# Side-chain substitutions in a minibinder against a clostridial FeoA-like domain

A binding site built mainly from β-strands poses a mixed chemical problem: a partner must cover exposed aromatic and aliphatic groups while compensating nearby arginines and backbone groups for the water they lose. The target here, a ferrous iron transporter FeoA-like domain-containing protein from Clostridia, presents such a surface to a three-helix minibinder of 79 residues.

Target sequence: MQSLNDVTIGGTYTIQWMTCDPHTMEAMNNHELKEGMTVRVVGQFYGNVILGVGDKRLAIGKEAAKDIKVSSFT

Starting binder: SFREAAKAIRDFINLVRAVLAEPPSDNDKQVRKVLRQAQRLQKKVNRNRGPKGVRRAMREAMRLLRTLQRILGYPGPPQ

Structure prediction before any mutation:
Amino acid sequence: MQSLNDVTIGGTYTIQWMTCDPHTMEAMNNHELKEGMTVRVVGQFYGNVILGVGDKRLAIGKEAAKDIKVSSFT
Amino acid sequence: SFREAAKAIRDFINLVRAVLAEPPSDNDKQVRKVLRQAQRLQKKVNRNRGPKGVRRAMREAMRLLRTLQRILGYPGPPQ
């Protein structure tokens, strides 16, 4: 189990839980990012993370990435 | 330093290329524009390696990151 800001680029992970503040959690829901989803780590830059989720790409800010816990899919 | 800035710009270019390697999306045109801007930035910093050029290049790189974040649909605050 690890935070989204400490993952291997190119790896696939399952979102275990998110402890982001309510405003950030609403933004995640509006972009259809939820606990239990499988995500691919497209890249990182200065703590900011880009995810592949299905056929979409999402940018996760540096602070939110610290509050998202994931586990290796494989 | 110039070396740190050059690495950051190279890493950003690779990030944008990785985004474009994902399945096609309706915002790919905007992402390709960011890629071209980052490649031009790389050339600029290589031509102006002094402290002022390096600082300007890093500032522009962070602006391009914020642009990419806005394009991809998570409008979180810049970090």

Initially, binder helices 1 and 3 cover target F45, Y46 and I50, while binder E22, S25, N27 and D28 gather around target R57. All structures and changes in binding described here are computed predictions, with no laboratory measurement behind them. Each round alters the reference, the best design so far, and substitutions always refer to the binder.

## Round 1: S25D/M62L

Our model estimates that S25D/M62L diminishes binding. In the first loop, S25 hydrogen-bonds to target R57, which aspartate only grazes despite its complementary charge. In helix 3, leucine loses most of methionine's contact with target Y46, although binder M58 now meets that ring. The two effects cannot be separated.

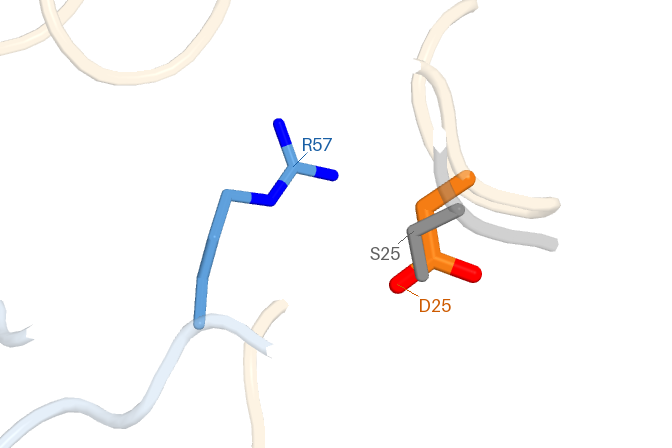
S25D beside target R57, with the old side chain in gray, the new one in orange and target residues in blue. Here and below, any dashes link polar atoms that lie close in one sampled model; the text counts only contacts that most of the models share.

## Round 2: D11Q/D28E/M62Q

Judged against the reference, D11Q/D28E/M62Q confers greatly diminished predicted binding. The original residues respectively touch target F45, form a salt bridge with R57 and lie against Y46. The variant cannot be placed reliably, so the fate of each contact is unknown.

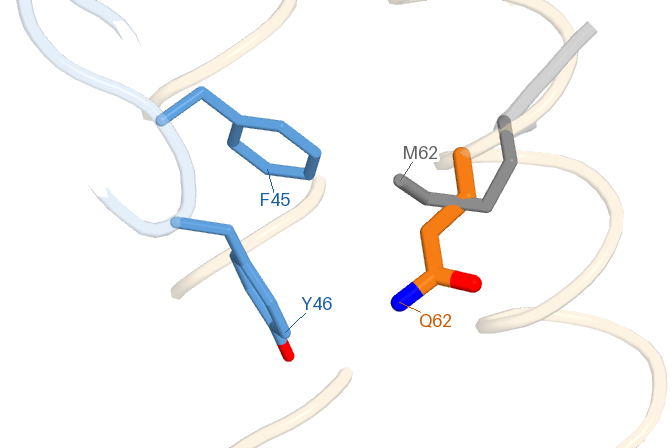
M62Q with target F45 and Y46.

## Round 3: E22D/N27Y

If E22D/N27Y is made, binding is likely to be poorer. The shorter D22 keeps the salt bridge to target R40 and adds one to R57, but Y27 loses asparagine's hydrogen bond to R57. An extra charge pair apparently does not offset the other changes in this loop.

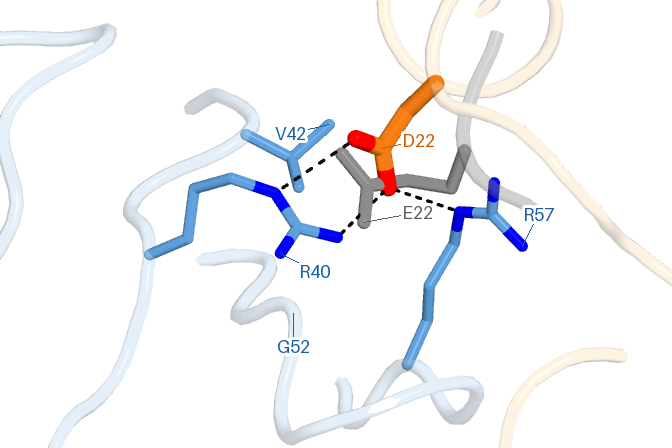
E22D among target R40, V42, G52 and R57.

## Round 4: I9V/M62I

The model estimates that I9V/M62I boosts binding, and this variant becomes the reference. Position 9 in helix 1 has no lasting target contact before or after, and I62 gives up the contact with target Y46. Binder L15 newly meets target F45, which may reflect repacking, but the contacts offer no clear explanation.

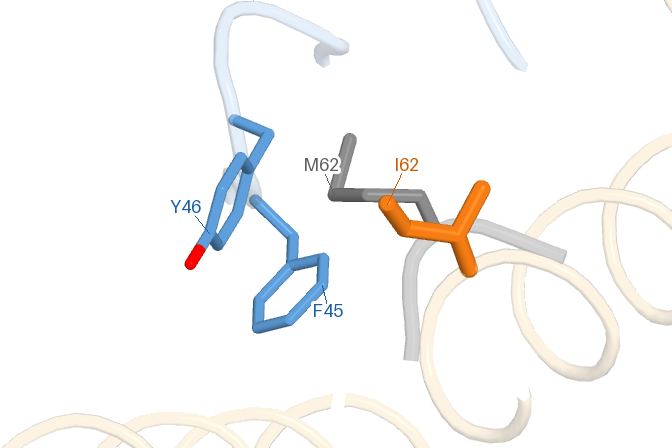
M62I with target F45 and Y46.

## Round 5: V19M/G76Y

Against the new reference, V19M/G76Y confers much weaker predicted binding. V19 in helix 1 holds target R57 through packing and a backbone hydrogen bond, while G76 in the tail skims target T24 and A27. Either larger residue might crowd the interface, but the modelled complex is too uncertain to tell.

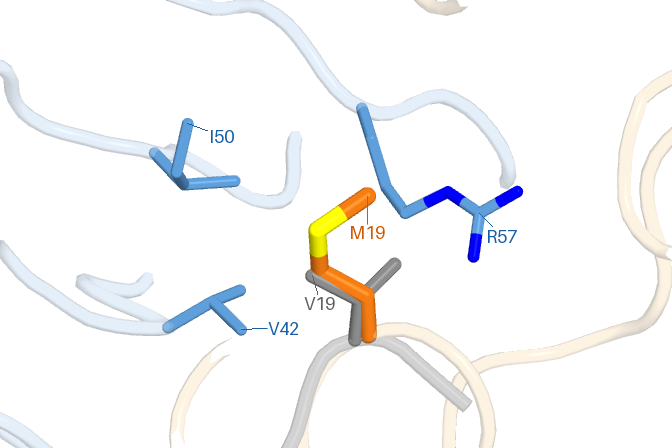
V19M near target V42, I50 and R57.

## Round 6: D11P/L72M

With D11P/L72M, binding is likely to be far poorer. D11 rests against target F45, and L72 against target I50 and R57; their replacements yield no dependable arrangement. Proline lacks an amide hydrogen and may disrupt helix 1, though methionine could also contribute.

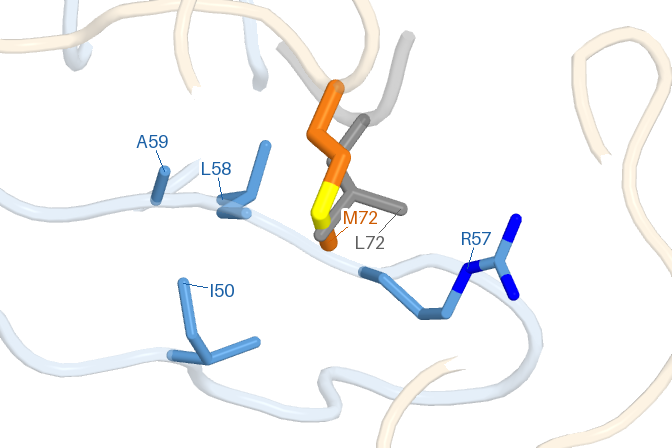
L72M with target I50, R57, L58 and A59.

## Round 7: V19L/S25E/L72A

Our model estimates that V19L/S25E/L72A sharply diminishes binding. All three original residues border target R57, S25 only loosely, and L72 also covers target I50. Reshaping this cluster plausibly spoils its fit, although no trustworthy placement emerges.

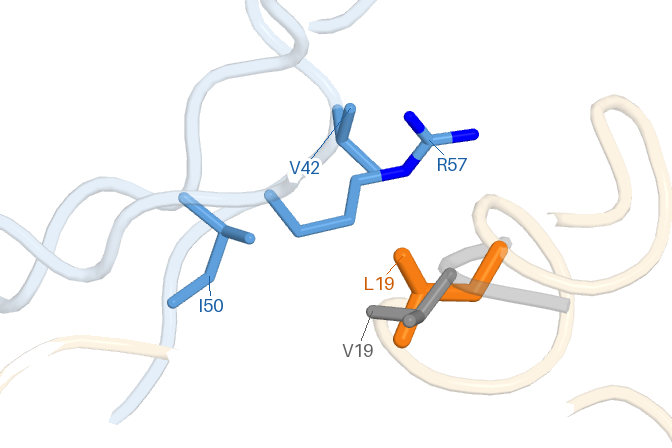
V19L near target V42, I50 and R57.

## Round 8: V9I/N46Q/Q69K

Judged against the reference, V9I/N46Q/Q69K confers essentially no change in predicted binding and is not retained. Binder positions 9 and 46 stay off the interface. In helix 3, lysine preserves glutamine's hydrogen bond to target N48 and its contact with A59, suggesting that either long polar side chain fits.

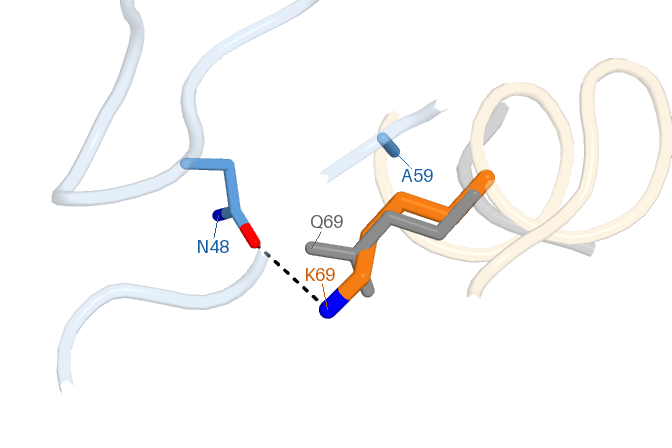
Q69K beside target N48 and A59.

## Round 9: A5T/N27D

If A5T/N27D is made, binding is expected to be poorer. D27 turns a hydrogen bond with target R57 into a salt bridge, while position 5 remains out of contact. Another acid beside binder D28 may be unfavorable, or threonine may destabilize helix 1.

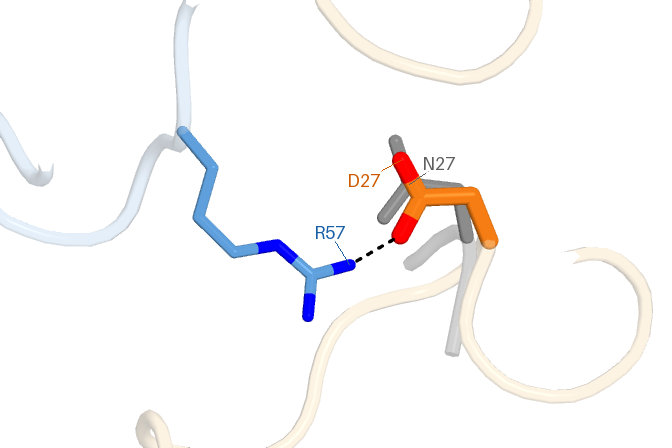
N27D beside target R57.

## Round 10: E4K/R56A/I62F

The model estimates that E4K/R56A/I62F greatly boosts binding, and all three substitutions enter the reference. Whereas I62 makes no persistent contact, F62 lies against target F45 and Y46. K4 now brushes Y46, and position 56 remains off the interface. Binder A8 and L65 gain contacts with target F45 and N48 respectively, while L15 leaves F45 and Q69 loses its hydrogen bond. Aromatic packing is a plausible source of the gain, but F62 is not tested alone.

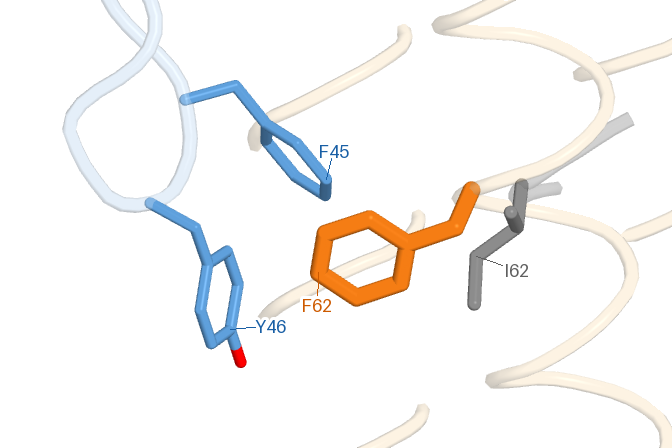
I62F with target F45 and Y46.

## Round 11: L20E/S25R/Y74K

Relative to this reference, L20E/S25R/Y74K confers far weaker predicted binding. Positions 20 and 25 remain at the fringe of target R57. In the tail, K74 keeps tyrosine's contact with target A59 but loses G61. These small contact changes scarcely explain the decline, so the added charges may matter.

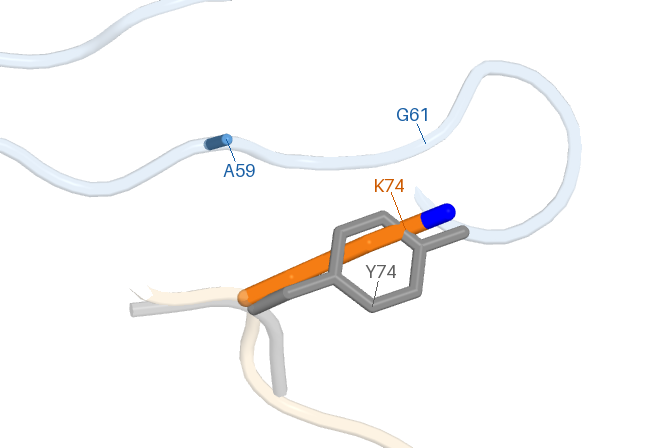
Y74K beside target A59 and G61.

## Round 12: D11V/E22L/P75Q

With D11V/E22L/P75Q, binding is likely to be poorer. V11 retains little contact with target F45, and L22 cannot form the salt bridge to target R40. Q75 gains backbone hydrogen bonds to target A59 and G61 but loses proline's contacts with A27 and H31. The new bonds seem insufficient to repay these losses.

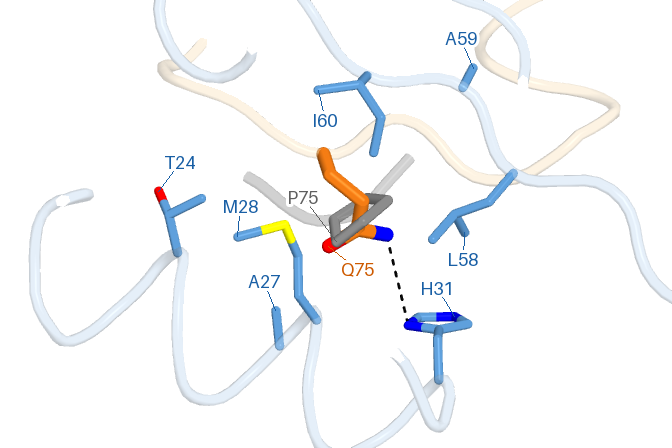
P75Q among target A27, M28, H31, L58, A59 and I60.

## Round 13: Q42Y/L64R

Our model estimates that Q42Y/L64R strongly diminishes binding. Neither position, in helices 2 and 3 respectively, consistently touches the target before or after. The contacts do not explain the result, and an effect on the binder's own fold is possible.

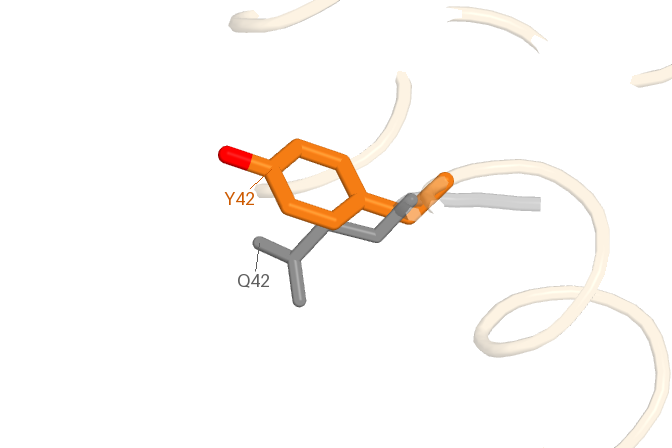
Q42Y, with no target residue near enough to be drawn.

## Round 14: D28E/L65F

Compared with the reference, D28E/L65F confers greatly reduced predicted binding. E28 in helix 2 keeps its charge yet loses the salt bridge to target R57. F65 adds target I50 to leucine's contacts with F45 and N48, but binder A8 and D11 part from F45. Both a mispositioned carboxylate and excess bulk are credible causes.

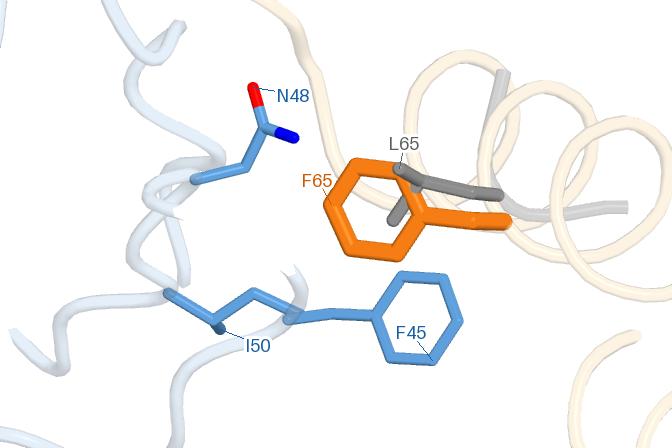
L65F with target F45, N48 and I50.

## Round 15: L15N/A61Q/G73F

If L15N/A61Q/G73F is made, binding is likely to be much poorer. In the reference, L15 covers target G43 and I50, A61 skims target F45, and G73 pairs its backbone with target A59. The variant has no reliable placement, perhaps because a polar amide faces a nonpolar patch or the tail needs glycine's flexibility.

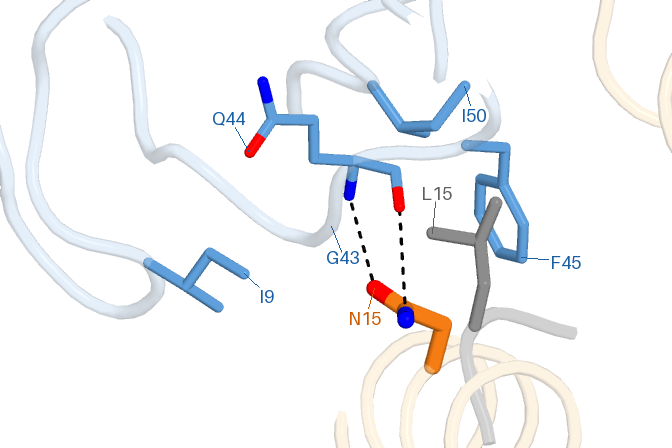
L15N among target I9, G43, Q44, F45 and I50.

## Round 16: A56R/L64R/Y74K

The model estimates that A56R/L64R/Y74K diminishes binding. Positions 56 and 64 stay off the interface, and K74 again loses target G61. The decline is milder than in rounds 11 and 13, which each share a substitution with this one, so those larger losses cannot simply be assigned to Y74K or L64R.

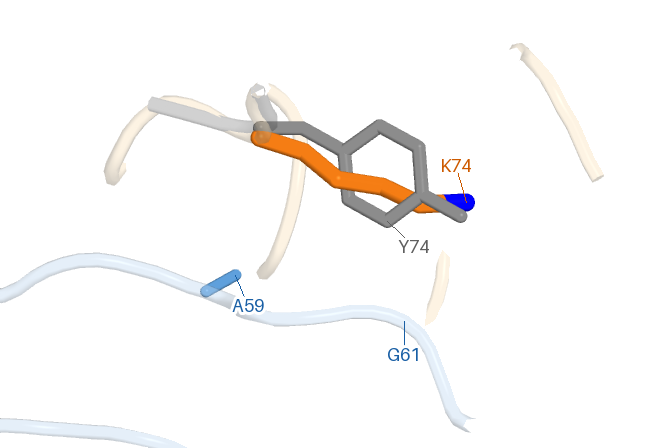
Y74K with target A59 and G61.

## Round 17: L15I/L72N

Judged against the reference, L15I/L72N confers far weaker predicted binding. I15 keeps target G43 but exchanges I50 for Q44 and F45. N72 gains a hydrogen bond to target R57 but also leaves I50. Uncovering this hydrophobic residue probably costs more than the new bond returns.

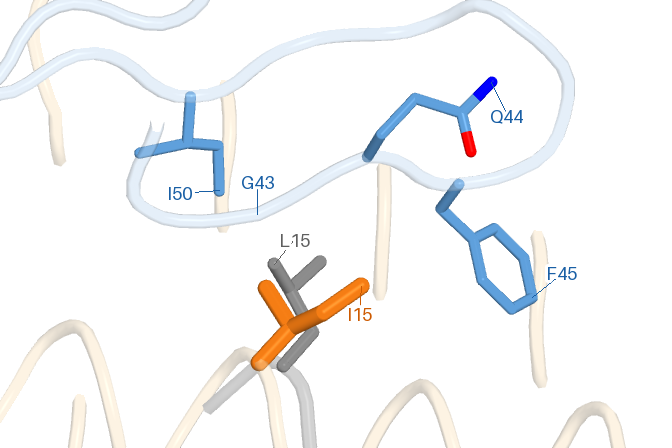
L15I among target G43, Q44, F45 and I50.

## Round 18: G73L/Y74S

With G73L/Y74S, binding is expected to be far poorer. L73 touches target H31 but loses the backbone hydrogen bond to A59, and S74 keeps neither of tyrosine's contacts. Binder P75 also withdraws from target A27, M28 and H31, suggesting that the tail is displaced.

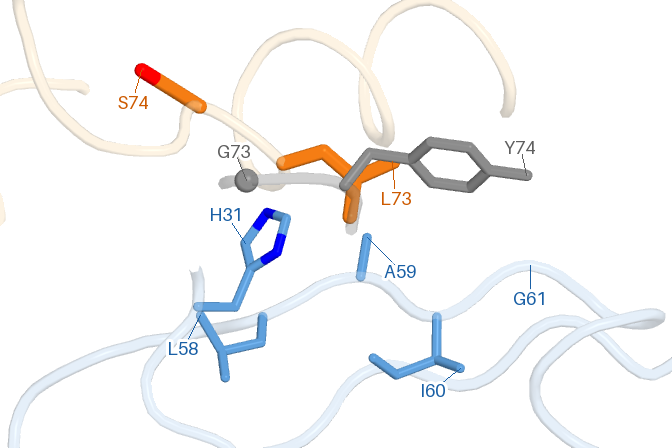
G73L/Y74S near target H31, L58, A59, I60 and G61.

## The design carrying E4K/I9V/R56A/M62F

The best design overall arises in round 10 and retains I9V from round 4. Its predicted binding is far better than that of the starting binder, and its interface is modelled with confidence.

Final binder: SFRKAAKAVRDFINLVRAVLAEPPSDNDKQVRKVLRQAQRLQKKVNRNRGPKGVRAAMREAFRLLRTLQRILGYPGPPQ

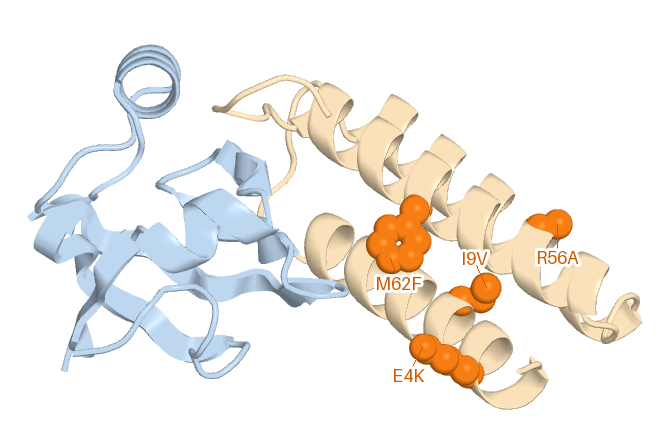
The final complex, with the target in pale blue, the binder in pale orange and side chains that differ from the start as orange spheres.

The predictions favor a binder that surrounds target F45 and Y46 with A8, D11, F12, L65 and an aromatic residue at position 62, while leucines at 15 and 72 cover target I50. Around target R40 and R57, they favor V19 and a polar set comprising E22, neutral N27 and the short acid D28. In the tail, G73 supplies backbone pairing, Y74 lies along target A59 and G61, and P75 bridges the target's helix and strand. Position 69 appears to accept glutamine or lysine.

Because substitutions are always combined, the cautions remain inferences. The predictions argue against polar replacements for the interface leucines, proline in helix 1, extra bulk at binder positions 19, 28, 65 and 73, and assuming that residues outside the interface can change freely. They also disfavor sacrificing established contacts for a new hydrogen bond or salt bridge.